# Interface mutations in a nanobody designed against a DUF3168 protein

The starting design was a nanobody (VHH) modelled against a DUF3168 domain-containing protein from Burkholderiales, which it met with its framework as well as its three CDR loops. All structures and effects on binding described here were computed, and none was measured in a laboratory.

Target sequence: MANSAEAIVFAALKSLVPNSDGTFRVYPDVAPAGVARPYITYQAVGGPSPNYLNNTVDLQNARMQVNVWADSRSVANSIMQAAIAALAGPAIKATTIGAPVSTYEADTKLYGSREDFSIWFYP

Starting design: QWQLVESGGGLVQAGGSLRLSCTASGFTFKDFLLGWYRQTAGNEREWVAFISDESDTEYADSVKGRFTISRDNAKNTVYLQMNSLKPEDTAVYYCAAFDTREPYSSWGQGTPVTVSS

Structure prediction before any mutation:
């Protein structure tokens, strides 16, 4: 949805990993089984309840977690830095919450980089 | 003005090789994630390869073992060495640079590659 933190994250990051069929390897929550690397996931991990807002100019905040998954630590980190630049830049002005956290998924042998963002938006 | 210019495309027989180059002007590659993408007629652009600012590489499954991405930061140039070319590799190839510090990306105009059987 164009008026959500999820839509903002998707739109900001999609061009990093496009597929030829017009889809992108940027997924809410979990990626499909067997997804090609690299890919990105995102999910809401907190924020104020939206049910208290009832006018067209109500500003909302969400805490969005972004995970980059890649076959190397350096590529994962570089994609995360590009993601930070896209989200924290002047168009969106998201705020990072802490430094990126390195993760590793042994079953898939993927290097992960995880960062949370505070994102303001008008629903 | 910030520009990326690809070169090295052309017509080649199946099984042959080409080396694509992409040179930046107006900015330097040092802190950029660099990539190659391609687009065939009637389809959307697909990702082919990345090289990080620390020179780690990743490739699409369709090109692993045949294509090699590399970078020369002193020349502000990224390369794609394409070996064992197939007719399915026929596409317009684009380079892209993604700044890891600012919300900036740049795309080249593309260089056509035709692989004939």
């Amino acid at each position: 949805m164009a008026n959500s933190a999820e839509a903002i994250v998707f739109a900001a990051l999609k061009s990093l990993v496009p597929n030829s069929d017009g889809t992108f390897r940027v997924y809410p929550d979990v990626a499909p089984a067997g997804v090609a690397r690299p890919y990105i996931t995102y999910q809401a991990v907190g924020g104020p309840s939206p049910n208290y807002l009832n006018n067209t100019v109500d500003l909302q905040n969400a805490r969005m977690q972004v995970n980059v998954w890649a076959d190397s630590r350096s590529v994962a980190n570089s994609i995360m830095q590009a993601a930070i630049a896209a989200l924290a830049g002047p168009a969106i002005k998201a705020t990072t919450i802490g430094a990126p956290v390195s993760t590793y998924e042994a079953d898939t042998k993927l290097y992960g980089s995880r960062e949370d963002f505070s994102i303001w938006f008008y629903p | 003005q910030w520009q990326l210019v690809e070169s090295g495309g052309g017509l080649v027989q199946a099984g042959g090789s080409l080396r694509l180059s992409c040179t930046a002007s107006g900015f330097t590659f040092k802190d950029f994630l660099l990539g190659w993408y391609r687009q065939t007629a009637g389809n959307e652009r697909e990702w082919v390869a990345f090289i990080s600012d620390e020179s780690d590489t990743e490739y699409a499954d369709s090109v692993k073992g045949r294509f090699t991405i590399s970078r020369d930061n002193a020349k502000n140039t990224v390369y794609l060495q394409m070996n064992s070319l197939k007719p399915e590799d026929t596409a317009v190839y684009y380079c892209a640079a993604f700044d890891t510090r600012e919300p900036y990306s740049s795309w080249g105009q593309g260089t056509p590659v035709t692989v004939s059987s």

Residues are numbered sequentially along each chain, not by an antibody scheme. The binder's framework residues Tyr37, Glu44, Glu46 and Trp47 lay along the target from Leu16 to Gly22, a mostly loop segment held through backbone hydrogen bonds. Binder Leu33 and the CDR2 loop covered the target helix bearing Ser74, Val75, Ser78 and Ile79, while binder Glu58 reached target Ala70 and Asp71. In CDR3, Phe98 rested on target Leu16, Thr100 on target Gln81, and Pro103 on target Ala85, Ala86, Gly89 and Pro90.

## R101T

With R101T, predicted binding went up sharply relative to the starting design. Arg101 in CDR3 had only grazed target Ala85, and threonine made no consistent contact. Elsewhere, binder Tyr37 gained packing against target Leu16, and binder Asn43 against target Ser20, while binder Asp56 and Glu58 lost their contacts with target Ser72. Removing a long, charged side chain that had no partner may have let the framework settle more closely, although the local contacts do not explain so large a gain. This design became the current lead.

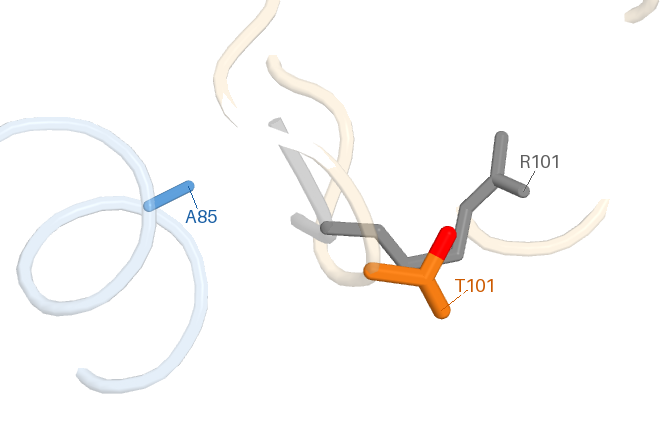
R101T beside target Ala85, with the old side chain in gray, the new one in orange and the target in blue. Here and below, any dashes link polar atoms that lie close in one sampled model; the text follows the consensus of the predictions, so the two can differ.

## D53T

D53T was a predicted gain for binding. Asp53 in CDR2 had formed a hydrogen bond with target Ser78. Threonine kept such a bond and also engaged the same serine through its own backbone. A neutral hydroxyl is less costly to withdraw from water than a carboxylate, which may have helped it sit against the helix. The mutation joined R101T in the current lead.

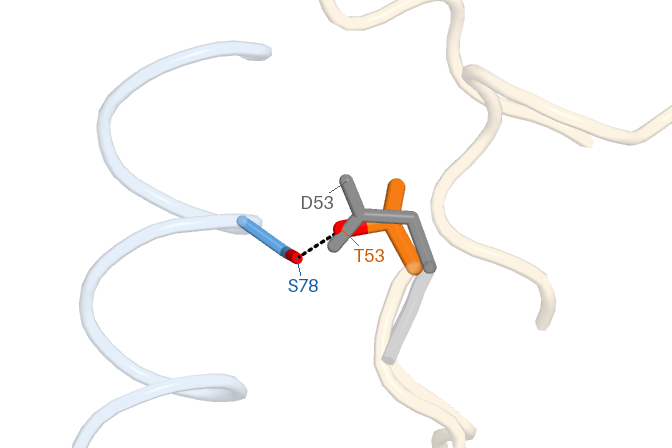
D53T beside target Ser78.

## L33T/T53S/P103S

Predicted binding of the target deteriorated greatly after L33T/T53S/P103S, and the nanobody could no longer be placed with confidence. In the current lead, Leu33 lay against target Ser78 and Ile79, Thr53 bonded to target Ser78, and Pro103 covered target Gly89 and Pro90. Each mutation reduced nonpolar surface at a contact, a plausible cause of the loss, but their separate effects were unresolved. None was kept.

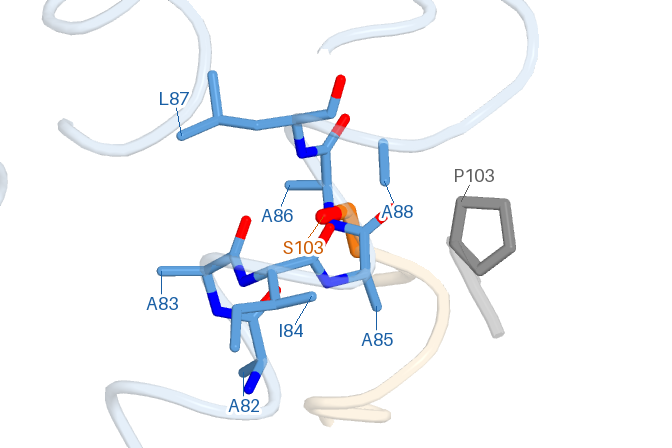
P103S laid onto the earlier design's pose, with target residues Ala82 to Ala88.

## T100I/T101Y/P103A

With T100I/T101Y/P103A swapped in, the nanobody ended up a much weaker predicted binder. Beforehand, its Thr100 had packed against target Gln81, Thr101 had at most brushed target Ala85, and Pro103 had met target Gly89 and Pro90. The new design gave no reliable complex. The lost hydroxyl at 100, the added bulk at 101 or the loss of proline's rigidity could each have unsettled CDR3. The current lead was unchanged.

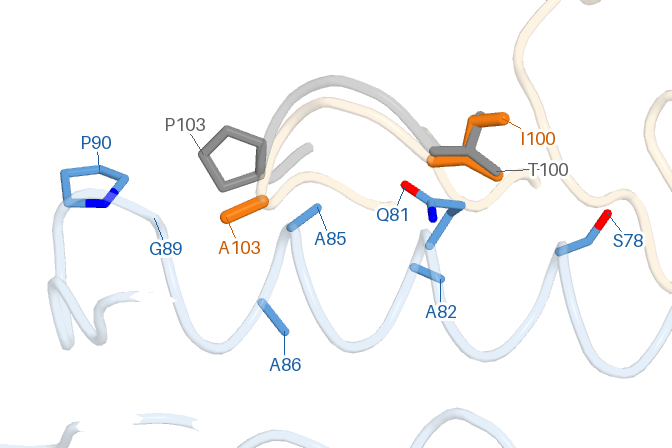
T100I and P103A with target residues including Gln81, Ala85, Gly89 and Pro90.

## K30R

Under K30R, predicted binding stayed about where it was. Neither lysine nor arginine at this CDR1 position held a lasting contact with the target, so the exchange preserved a positive charge outside the interface. The current lead retained Lys30.

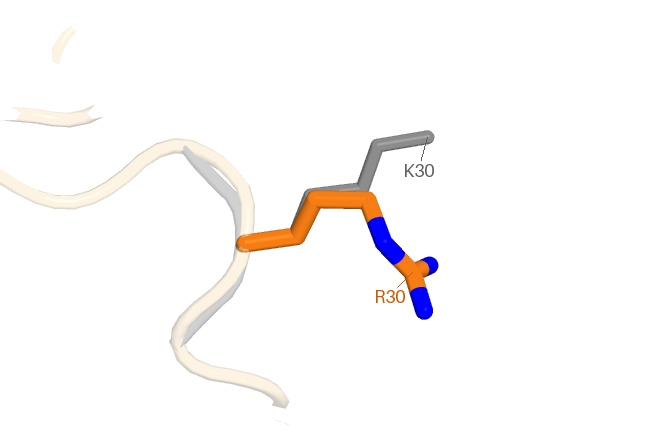
K30R, with no target residue near enough to be drawn.

## E58N

E58N was a large loss for predicted binding. In the current lead, Glu58 of CDR2 packed against target Pro38, Ala70, Asp71 and Val75 and hydrogen-bonded to the backbone of that aspartate, despite their like charges. Asparagine removed the charge, yet left the binding pose uncertain. Its shorter side chain probably could not supply the same packing and reach the backbone, and Glu58 was retained.

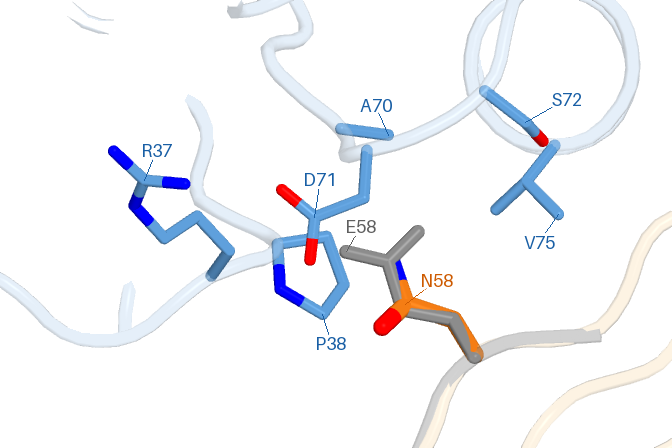
E58N laid onto the earlier design's pose, with target residues including Pro38, Ala70, Asp71 and Val75.

## E102V

After E102V, modelled binding remained comparable to that of the current lead. Glutamate and valine at this CDR3 position both made only glancing contact with target Ala85. Trading a charge for a small hydrophobic group apparently mattered little at the rim of the interface, and the mutation was not carried forward.

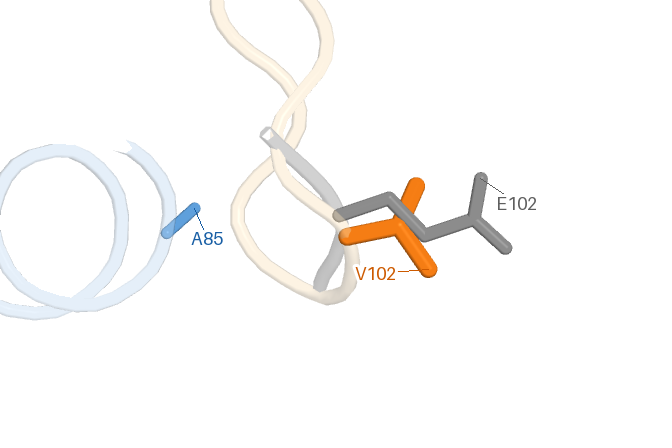
E102V beside target Ala85.

## F50N

Introducing F50N left a far weaker binder in the prediction. Phe50 of CDR2 had occupied a hydrophobic patch formed by target Val17, Pro38 and Ile79, bridging separate stretches of the target chain. With asparagine, no dependable bound arrangement emerged. A small polar amide would be expected to fill this patch poorly, and the current lead kept its phenylalanine.

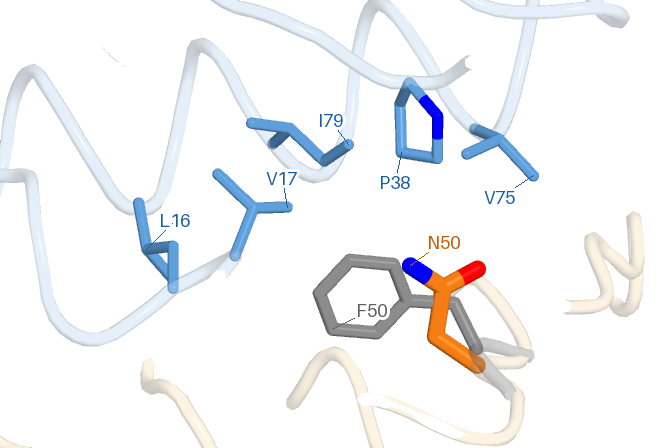
F50N laid onto the earlier design's pose, with target Leu16, Val17, Pro38, Val75 and Ile79.

## S52Q

With S52Q, computed binding went down steeply. Binder Ser52 had sat against target Ser74 and Val75 and formed a hydrogen bond with the former. Glutamine can also form hydrogen bonds, but this design could not be positioned reliably, which suggests that there was too little room beside the helix for a longer side chain. Ser52 stayed.

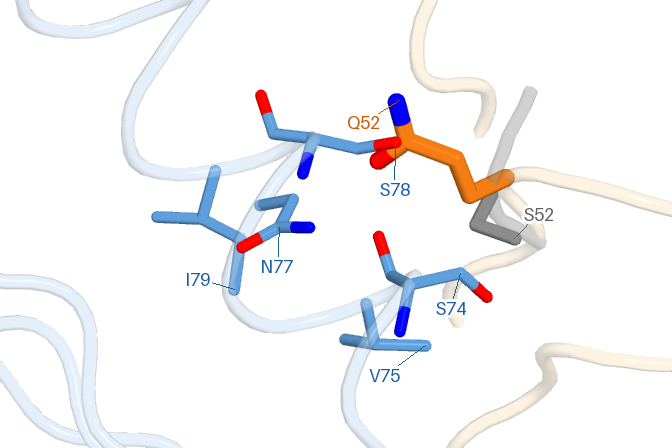
S52Q laid onto the earlier design's pose, with target residues including Ser74, Val75 and Ser78.

## F98I

F98I was a major loss for modelled binding. Phe98 in CDR3 had rested on target Leu16, whereas the isoleucine design had no well-defined placement on the target. Both residues are hydrophobic, so the reach or flat shape of the aromatic ring was probably what mattered. The mutation was dropped.

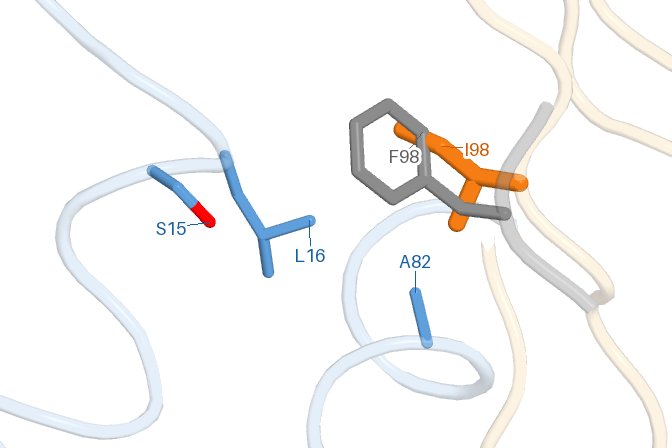
F98I with target Ser15, Leu16 and Ala82.

## D99K

Predicted binding deteriorated markedly after D99K. Asp99 in CDR3 had only skimmed target Gln81, Ala82 and Ala85, and lysine stayed in light contact with the alanines. The larger changes were in the framework: binder Tyr37 lost its packing against target Leu16, and target Ser20 lost both its packing with binder Asn43 and its backbone hydrogen bond with binder Glu44. The long, positive side chain may have shifted how the whole nanobody sat. The current lead stood.

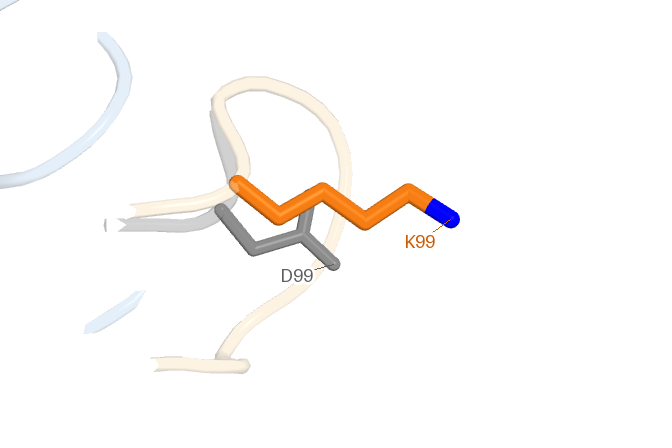
D99K, with no target residue near enough to be drawn.

## E58F

Swapping in E58F produced a much weaker predicted binder, with no trustworthy pose. Phenylalanine offered nonpolar surface for target Pro38, Ala70 and Val75, but its ring could not replace the hydrogen bond from binder Glu58 to the backbone of target Asp71, and may have been too wide for the site. As with asparagine, removing the like charge brought no net benefit. Glutamate was again retained.

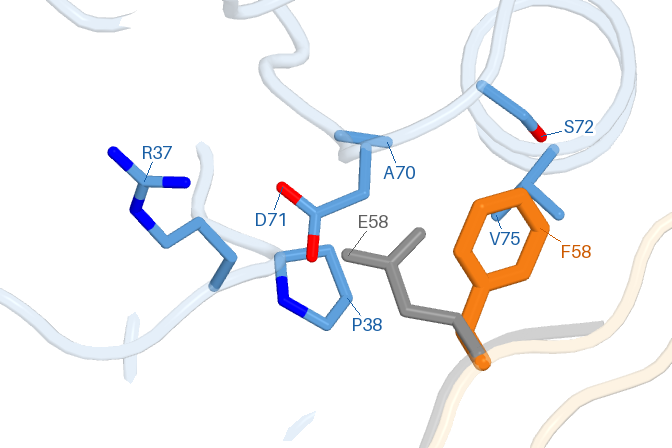
E58F laid onto the earlier design's pose, with target residues including Pro38, Ala70, Asp71 and Val75.

## D56Y/T57W/E58F

With D56Y/T57W/E58F, predicted binding fell far below that of the current lead. Consecutive aromatic residues replaced binder Asp56, which bonded to target Ser74, Thr57, which lightly touched target Val75, and Glu58. The resulting complex was too uncertain for contacts to be assigned. Because E58F alone had caused a large loss, this design said little about the other two mutations, and none was adopted.

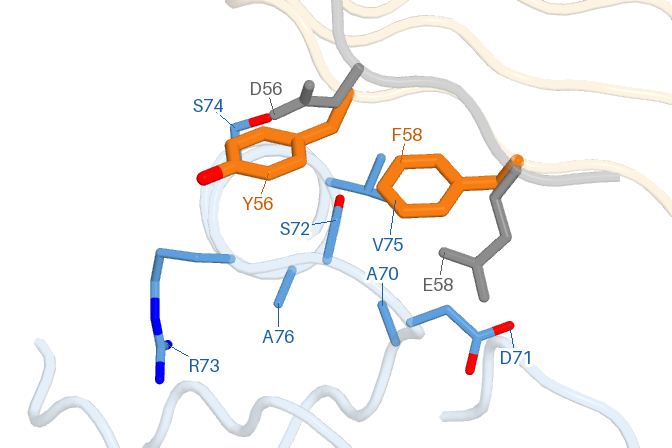
E58F and D56Y laid onto the earlier design's pose, with target residues Ala70 to Ala76.

## T53S/D56Y/P103I

T53S/D56Y/P103I was a heavy loss for computed binding. The mutations altered the binder's contacts with target Ser78, Ser74 and the Gly89–Pro90 loop, respectively, and no convincing pose remained. Every design that replaced Pro103 had fared badly, but T53S and D56Y had also appeared in other unfavorable combinations, so the cause could not be isolated. The current lead was kept.

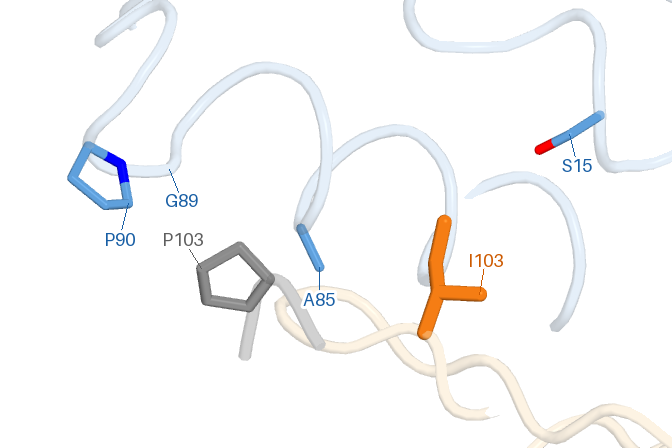
P103I laid onto the earlier design's pose, with target Ser15, Ala85, Gly89 and Pro90.

## E58D

Modelled binding of the target deteriorated severely after E58D. Aspartate kept a negative charge close to target Asp71 but lost both the backbone hydrogen bond and the packing that glutamate had made. Binder Phe50 also exchanged its contact with target Val17 for one with target Leu16. Since the two acids differ by a single methylene group, reach appears to have been essential: the shorter one retained the repulsion without the compensating contacts. The mutation was not kept.

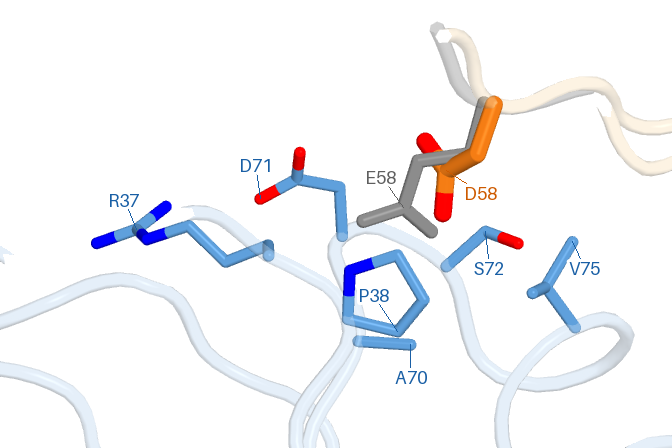
E58D with target Arg37, Pro38, Ala70, Asp71, Ser72 and Val75.

## D56K/D99S/E102R

With D56K/D99S/E102R swapped in, the nanobody ended up a stronger predicted binder. Its Lys56 still packed against target Ser74 but lost the hydrogen bond made by aspartate, while binder Glu54 gained one to that serine. Binder Phe50 added target Leu16 to its contacts. In CDR3, Ser99 and Arg102 touched the target as lightly as their predecessors had.

The mutations together made the binder less acidic, but the gain cannot be assigned to charge or to any one of them. The contrast with D99K suggests that position 99 accommodated a small side chain more readily than a long, positive one. All three were carried forward.

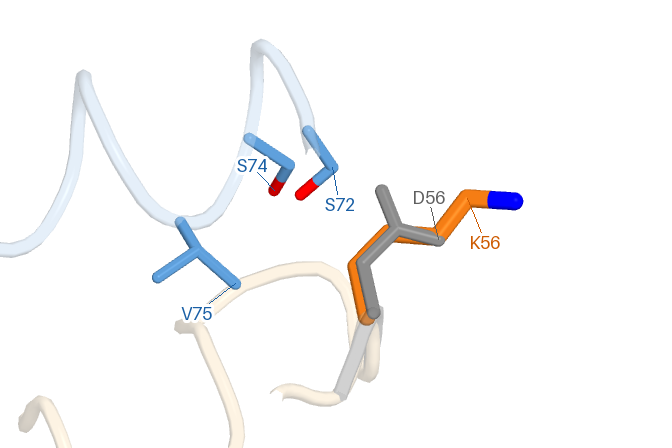
D56K with target Ser72, Ser74 and Val75.

## D53T/D56K/D99S/R101T/E102R and the target's preferences

The best design overall carried D53T/D56K/D99S/R101T/E102R. It was predicted to bind far better than the starting design, and its interface was modelled with confidence.

Final design: QWQLVESGGGLVQAGGSLRLSCTASGFTFKDFLLGWYRQTAGNEREWVAFISTESKTEYADSVKGRFTISRDNAKNTVYLQMNSLKPEDTAVYYCAAFSTTRPYSSWGQGTPVTVSS

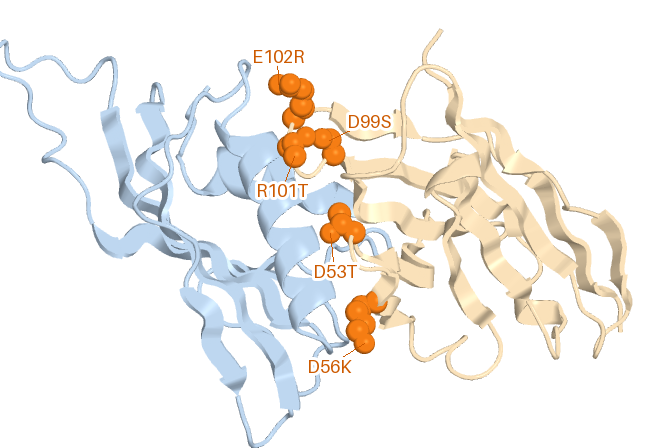
The whole final complex, with the target in pale blue, the binder in pale orange and side chains that differ from the start as orange spheres.

The predictions favored a binder with aromatic rings at positions 50 and 98, covering the hydrophobic surface of target Leu16, Val17, Pro38 and Ile79. Against target Ser74 and Ser78 they favored small hydroxyl side chains, namely binder Ser52 and Thr53. At binder position 58, glutamate was preferred to every alternative tried, apparently because it combined packing with enough reach to bond to the backbone of target Asp71. Binder Leu33, Thr100 and Pro103 supplied further packing and seem worth preserving, although they were changed only in combinations. The framework residues Tyr37, Asn43, Glu44, Glu46 and Trp47, which held the target segment from Leu16 to Gly22, were never varied.

Outside this core, the predictions preferred threonine to arginine at binder position 101 and tolerated changes at 30 and 102. They disfavored a longer side chain at 52, a shorter or aromatic one at 58, loss of the ring at 50 or 98, and lysine at 99.